Scientist: This site on ADP-ribosyl cyclase/cyclic ADP-ribose hydrolase from Rosaceae mixes exposed aromatic and aliphatic side chains with charged ones. How does a 63-residue minibinder cover the greasy parts without stranding a charge away from water?

The target sequence is: MARASAPAVFPWKYHVFLSFRGEDTRRGFTDHLYKQLEARGIKTFRDEPELERGTDINPELLKAIDQSRSAIIVLSTNFASSSWCLRELTHIVRCMEEKKRIFPIFYGVEPSDVRHQRGSFGEAFAEHEVNYQEHMEEVNEWRKSLERVANLAGWNSKDCR

The starting binder is: QDIADMTPAQRRAMRRHLKRMLRLIRRYIRDYIAEEGDDDWLDFLIRLLEILTIVFRHAIGQN

Colleague: It uses two helices. The first lies against target Phe103 through Pro111, while the second runs from target Arg69 past Phe103 and Arg40 to Phe29. All structures and binding effects here are computed estimates, with no experimental test behind them.

Scientist: Taking that as the working design, what does Tyr28→Glu/Leu48→Glu do to the binder?

Colleague: Predicted affinity falls sharply, and no reliable pose emerges. Binder Tyr28 on the first helix and Leu48 on the second both rest on target Phe103, with Tyr28 also against target Lys100. Burying carboxylates beside an aromatic ring probably costs too much lost hydration, though either substitution could be responsible.

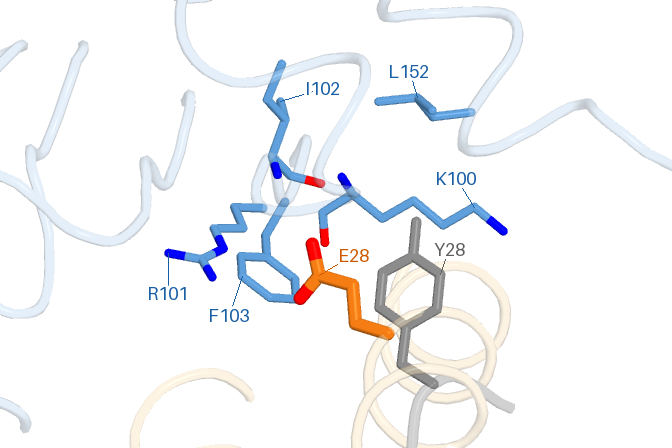
Tyr28→Glu is overlaid on the earlier pose near target Lys100 and Phe103, with the old side chain gray, the new one orange and target residues blue. Here and below, any dashes link polar atoms that lie close in one sampled model; some don't hold up in repeat predictions, and the text doesn't count them.

Scientist: What about Met14→Ile/Arg20→Tyr/Phe56→Leu?

Colleague: Predicted affinity hardly moves, so the working design stays. Binder Ile14 keeps methionine's contact with target Tyr107, and Tyr20 lies against target Trp155, whereas arginine only grazed target Pro111 and Ala153. On the second helix, Leu56 loses phenylalanine's hold on target Phe29 and Ile105. Gains and losses may cancel.

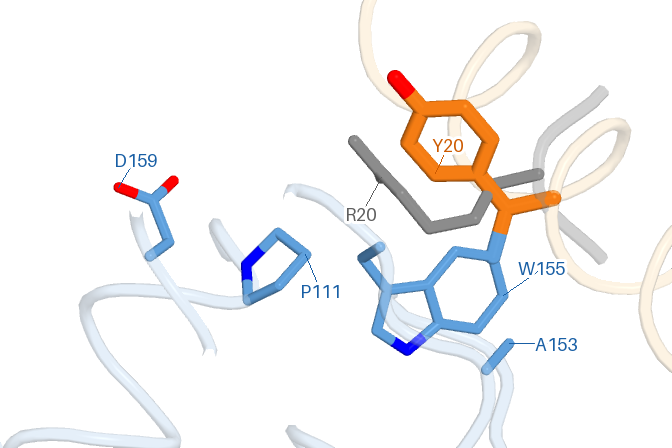
Arg20→Tyr is shown with target Pro111, Ala153 and Trp155.

Scientist: And Met14→Val/Glu50→Asp?

Colleague: It is about as likely to bind, by the model, and is set aside. Binder Val14 still reaches target Tyr107, suggesting that several nonpolar shapes serve there. The shorter Asp50 gives up glutamate's salt bridge to target Arg40, so that pairing looks dispensable in this setting.

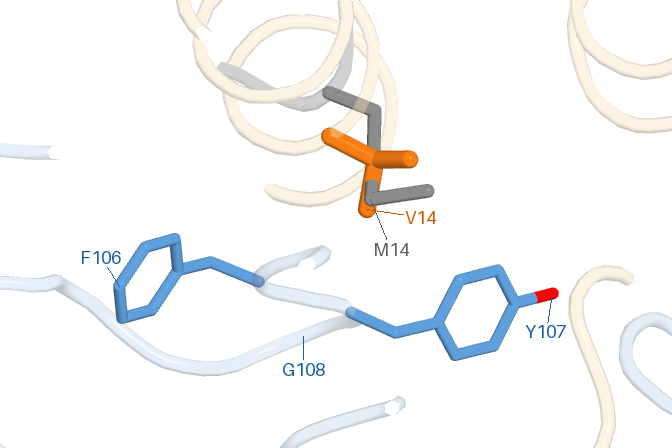
Met14→Val is shown with target Phe106, Tyr107 and Gly108.

Scientist: How does His17→Phe/Phe44→Asp fare?

Colleague: It is a far poorer predicted binder, with no convincing placement on the target. Binder His17 touches target Phe106, Glu110 and Pro111 and hydrogen-bonds to the target Val109 backbone, which a phenyl ring cannot do. Binder Phe44 covers target His15, Val16, Ile42 and Phe103, a largely nonpolar patch ill suited to aspartate. Both could contribute.

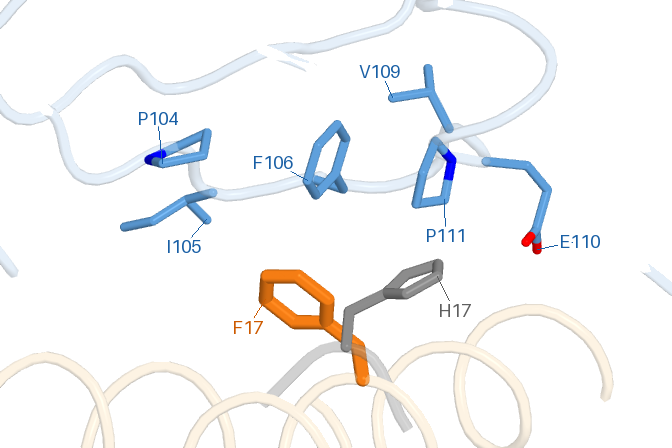
His17→Phe is overlaid on the earlier pose near target Phe106, Val109, Glu110 and Pro111.

Scientist: What happens with Asp31→Asn/Tyr32→Leu, on the first helix?

Colleague: Predicted affinity rises, and this becomes the working design. Neither new residue holds a steady target contact, and the old tyrosine only brushed target Arg69. Elsewhere, binder Ile3 meets target Tyr107, and binder His17 trades its backbone hydrogen bond for one to target Glu110, while binder Arg16 loses its salt bridge to that glutamate. These contacts offer no clear explanation.

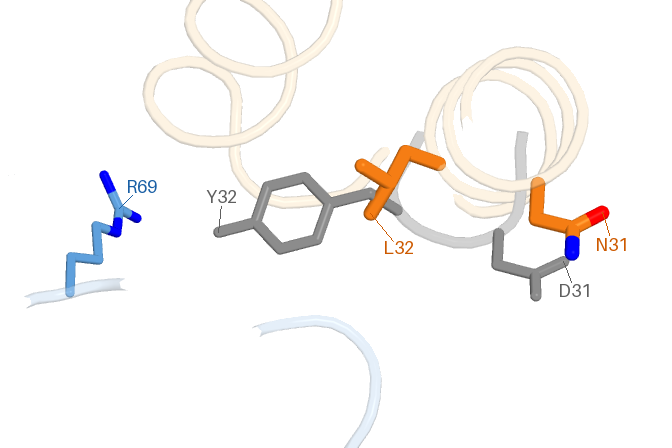
Asp31→Asn and Tyr32→Leu are shown with target Arg69.

Scientist: From there, what does Met6→Leu/His17→Ile give?

Colleague: A better predicted binder, and both substitutions carry forward. Binder Leu6, in the opening loop, stays on target Tyr107. Ile17 gives up the hydrogen bond to target Glu110 and the contact with Pro111, but keeps target Phe106 and reaches Trp155. Binder Gln10 also bonds to the target Gly108 backbone, and binder Asp40 pairs with target Arg69. Better coverage of the aromatic rings may help, but neither substitution is isolated.

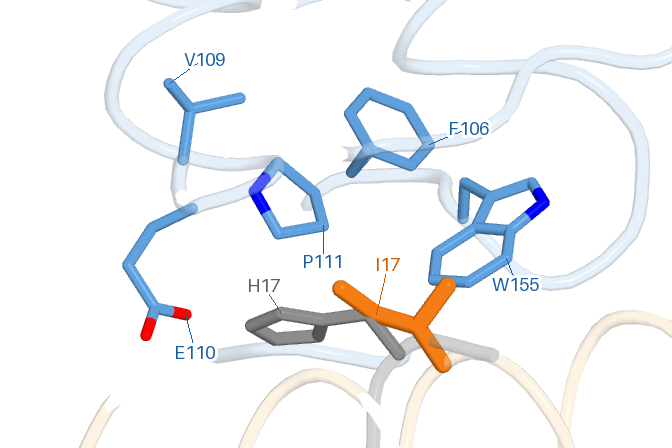
His17→Ile is shown with target Phe106, Glu110, Pro111 and Trp155.

Scientist: What about Ile17→His/Arg20→Ile/Leu49→Lys?

Colleague: This mutant is more likely to bind, by the model, and takes over as the working design. The restored binder His17 touches target Phe106 and Trp155 while hydrogen-bonding to the Phe106 backbone and to target Glu110. Binder Ile20 extends arginine's contact with target Trp155 to Gly154 and Cys160. Position 49 stays off the interface, where lysine should suit water. Binder Asp2 also gains contacts around target Asp24. Combining polar bonds with wider nonpolar coverage plausibly helps.

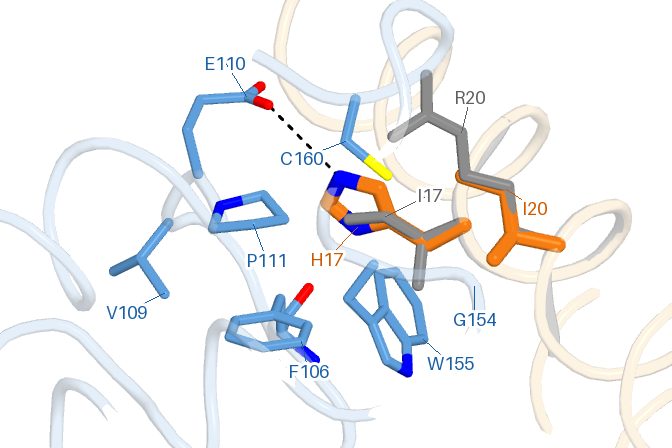
Ile17→His and Arg20→Ile are shown with target Phe106, Glu110, Gly154, Trp155 and Cys160.

Scientist: And Gln1→Met/His17→Asn?

Colleague: Predicted affinity drops steeply. Binder Asn17 keeps the contact and backbone bond with target Phe106 but loses target Trp155 and Glu110. Met1 makes no lasting contact, where glutamine skimmed target Glu23 and Arg27, and binder Asp2 loses its contacts around target Asp24. Since histidine and isoleucine both reach Trp155, asparagine may offer too little surface, although the changed terminus could matter too.

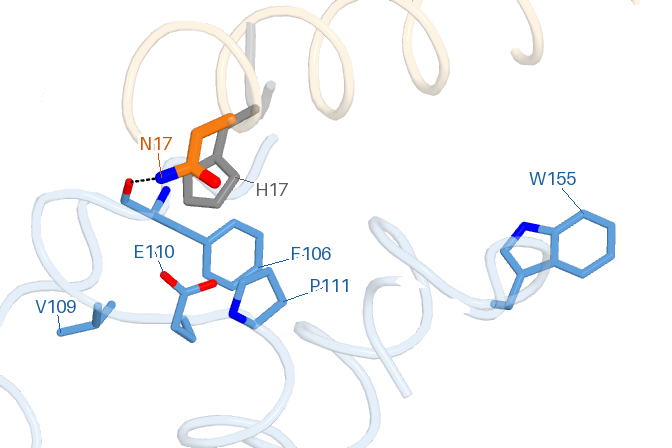
His17→Asn is shown with target Phe106, Glu110 and Trp155.

Scientist: What comes of Leu6→Pro/Phe44→Tyr/Ala59→His?

Colleague: The mutant is much less likely to bind, by the model. Binder Pro6 loses leucine's contact with target Tyr107, and binder Gln10 lets go of target Gly108, perhaps because proline reshapes the loop. Tyr44 retains the ring's contacts and adds a hydrogen bond to target Ser70. His59 stays on target Phe29 and bonds to target His32. Added hydrogen bonds evidently do not guarantee a better prediction.

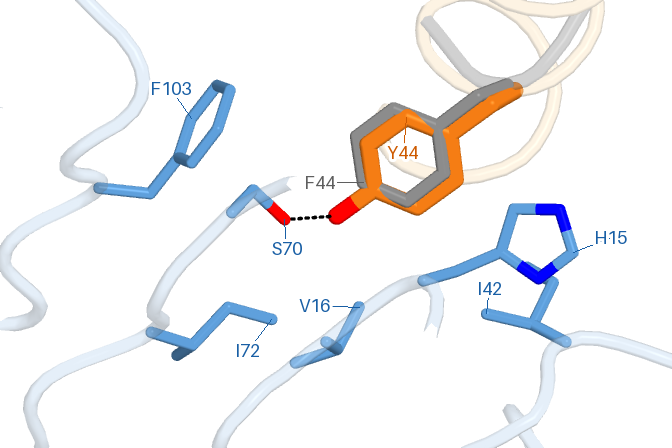
Phe44→Tyr is shown with target Val16, Ile42, Ser70 and Phe103.

Scientist: How about Ile3→Val/Val55→Ile?

Colleague: That is a poorer predicted binder. On the second helix, Val55 nestles among target Phe29, His32, Leu33 and Gln36, but isoleucine retains only Phe29, so the extra carbon may not fit. Binder position 3 touches the target only lightly either way, though the contacts of its loop rearrange, which could also contribute.

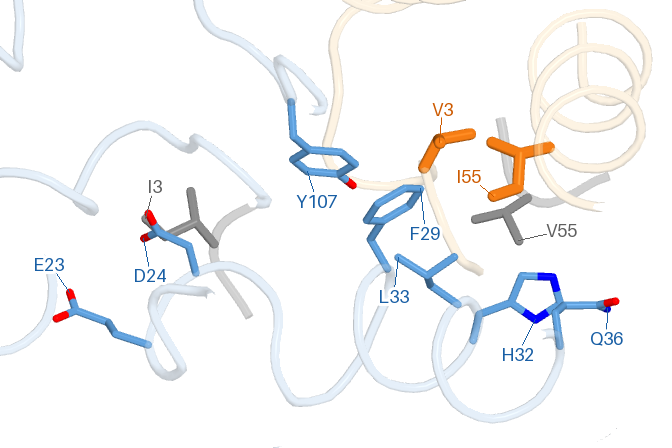
Val55→Ile and Ile3→Val are shown with target Asp24, Phe29, His32, Leu33, Gln36 and Tyr107.

Scientist: What does Phe44→Tyr/Leu48→Phe do?

Colleague: Predicted affinity is essentially unchanged, and the working design stands. Binder Tyr44 keeps target Val16 and Ile42 but leaves Phe103. Binder Phe48 stays on target Phe103, as leucine did, and adds target Ile72. This patch seems to accept larger aromatics, so Tyr44 need not be what hurt the mutant containing Pro6.

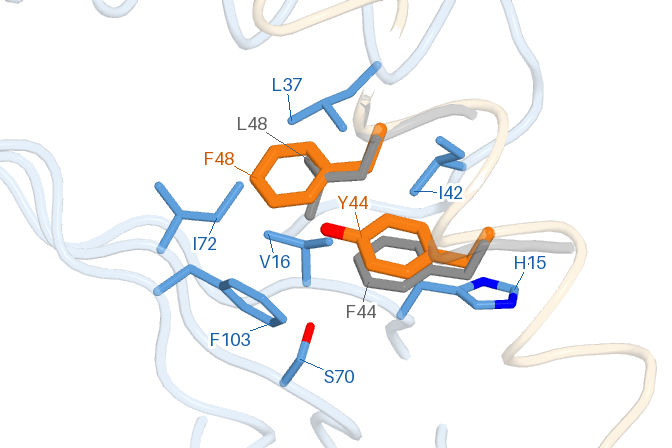
Phe44→Tyr and Leu48→Phe are shown with target Val16, Ile42, Ile72 and Phe103.

Scientist: And Ala13→Lys/Arg23→Gly/Ile54→Leu?

Colleague: Predicted affinity falls a long way. Binder Lys13 forms a salt bridge with target Glu110, which alanine scarcely reached, and Leu54 keeps the contact with target Gln36. Binder position 23 has no steady partner before or after, while binder Asp2 loses its hold near target Asp24. The substituted residues' contacts do not explain the drop, but glycine may destabilize the first helix.

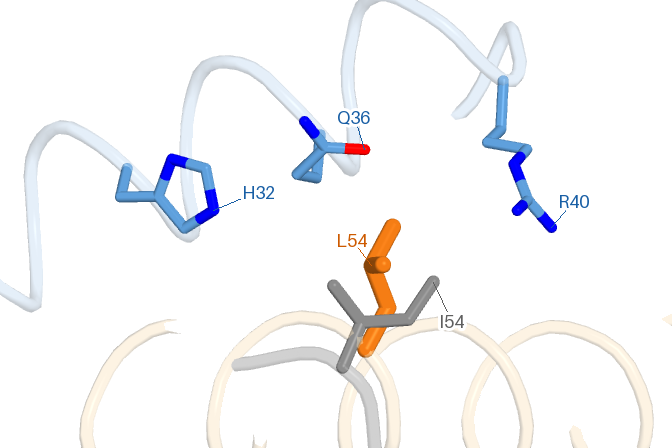
Ile54→Leu is shown with target His32, Gln36 and Arg40.

Scientist: What about Gly37→Asp/Arg47→Glu/Asn63→Leu?

Colleague: It is a better predicted binder and becomes the working design. Binder Arg47 touched target Ile42 and bonded to the target Arg40 backbone, placing like charges near each other. Glu47 instead forms a salt bridge with Arg40. Binder loop positions 37 and 63 remain without steady contacts. The pose shifts, bringing binder Met14 and His17 onto target Gly108 and taking binder Asp2 away from target Asp24. Charge matching is an attractive explanation, though the substitutions come together.

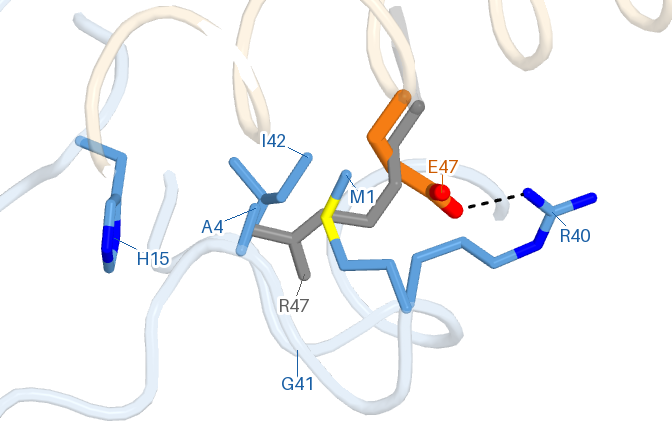
Arg47→Glu is shown with target His15, Arg40 and Ile42.

Scientist: What happens with Leu18→Asp/Asp38→Leu?

Colleague: By the model, binding becomes far less likely, and the pose is no longer dependable. Binder Leu18 lies on target Tyr107, and binder Asp38, between the helices, pairs with target Arg69. The swap puts a charge at a nonpolar contact and removes one from a salt bridge, and either mismatch could be costly.

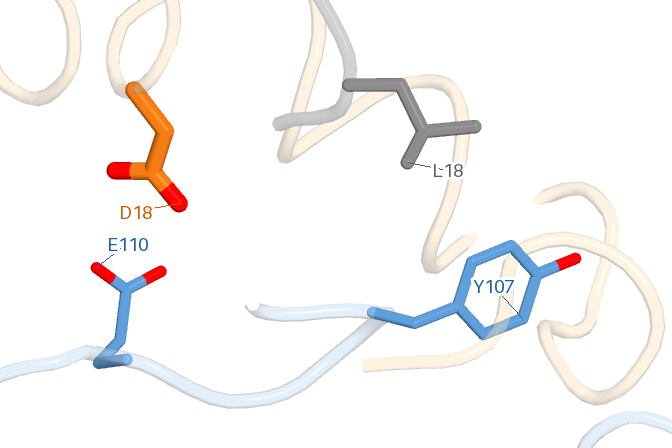
Leu18→Asp is overlaid on the earlier pose near target Tyr107 and Glu110.

Scientist: And Glu47→Ile/Leu48→Ile/Val55→Leu?

Colleague: A much poorer predicted binder results. Binder Ile47 touches target Arg40 and Ile42 but cannot form the salt bridge. Ile48 slips off target Phe103, and Leu55 keeps target Phe29 while losing Leu33 and Gln36, echoing isoleucine there. The pose moves, and binder His17 loses its bonds to the target backbone.

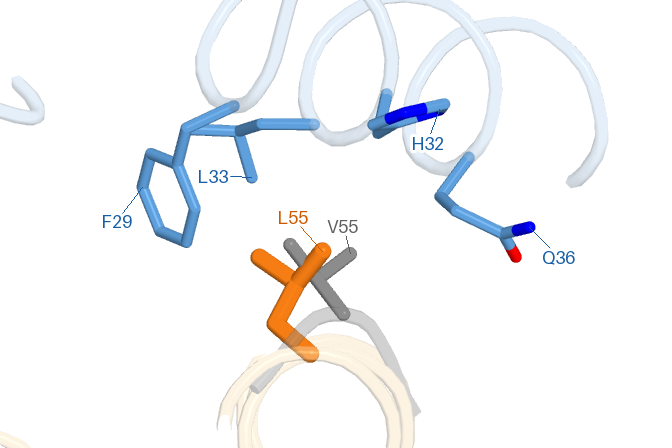
Val55→Leu is shown with target Phe29, His32, Leu33 and Gln36.

Scientist: How does Ile3→Leu/Arg27→Lys/Leu48→Ile compare?

Colleague: Predicted affinity stays about level, so nothing carries forward. Binder position 3 remains unengaged, and Lys27 exchanges arginine's bond to the target Gly154 backbone for a salt bridge with target Asp159. Here binder Ile48 does stay on target Phe103, which points toward positions 47 and 55 as likelier causes of the preceding loss.

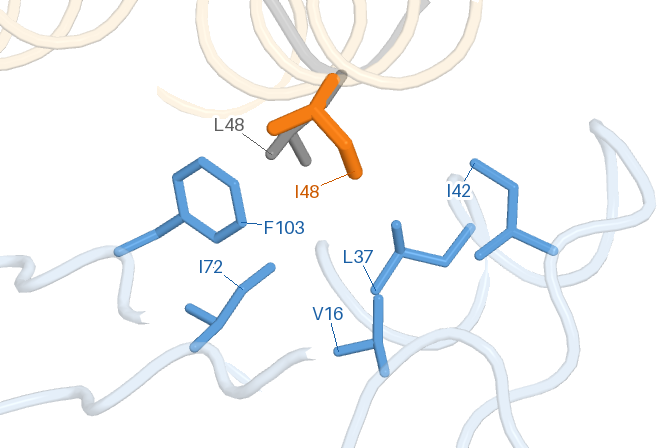
Leu48→Ile is shown with target Leu37, Ile42, Ile72 and Phe103.

Scientist: Which design comes out best overall?

Colleague: The working design reached with Gly37→Asp/Arg47→Glu/Asn63→Leu, which also carries Met6→Leu/Arg20→Ile/Asp31→Asn/Tyr32→Leu/Leu49→Lys. It is a far better predicted binder than the start, with a confidently modelled interface.

Its sequence is: QDIADLTPAQRRAMRRHLKIMLRLIRRYIRNLIAEEDDDDWLDFLIELKEILTIVFRHAIGQL

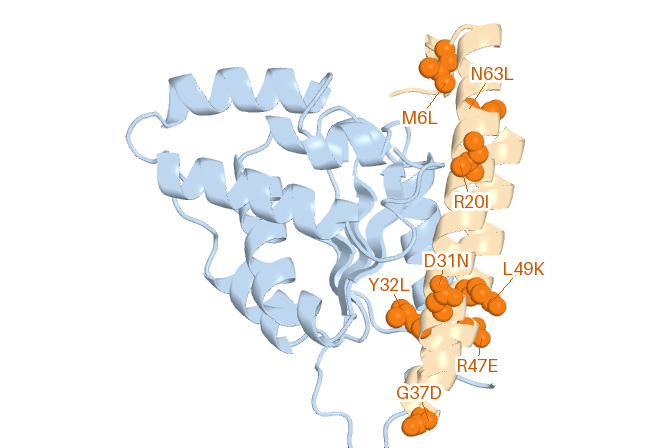
The final complex is shown with the target pale blue, the binder pale orange and side chains that differ from the start as orange spheres.

Scientist: So what does this target want from a binder?

Colleague: The predictions favor broad nonpolar coverage of target Phe103, supplied by binder Tyr28, Ile29, Leu32, Trp41, Phe44, Leu45 and Leu48, with some freedom of shape at 44 and 48. They also favor nonpolar residues at binder 14 and 18 against target Tyr107, and at 24 and 25 against target Trp155. At binder 17, histidine offers both packing and hydrogen bonds, though isoleucine also serves. At 55, the compact valine is preferred.

Around that core, they favor acids facing the target's basic residues: binder Glu47 with target Arg40, binder Asp38 and Asp40 with target Arg69, and binder Glu35 with target Lys100. Because substitutions come in groups, the cautions are inferences: avoid carboxylates on the nonpolar face, extra bulk at 55, asparagine at 17, proline at 6 and glycine within the first helix.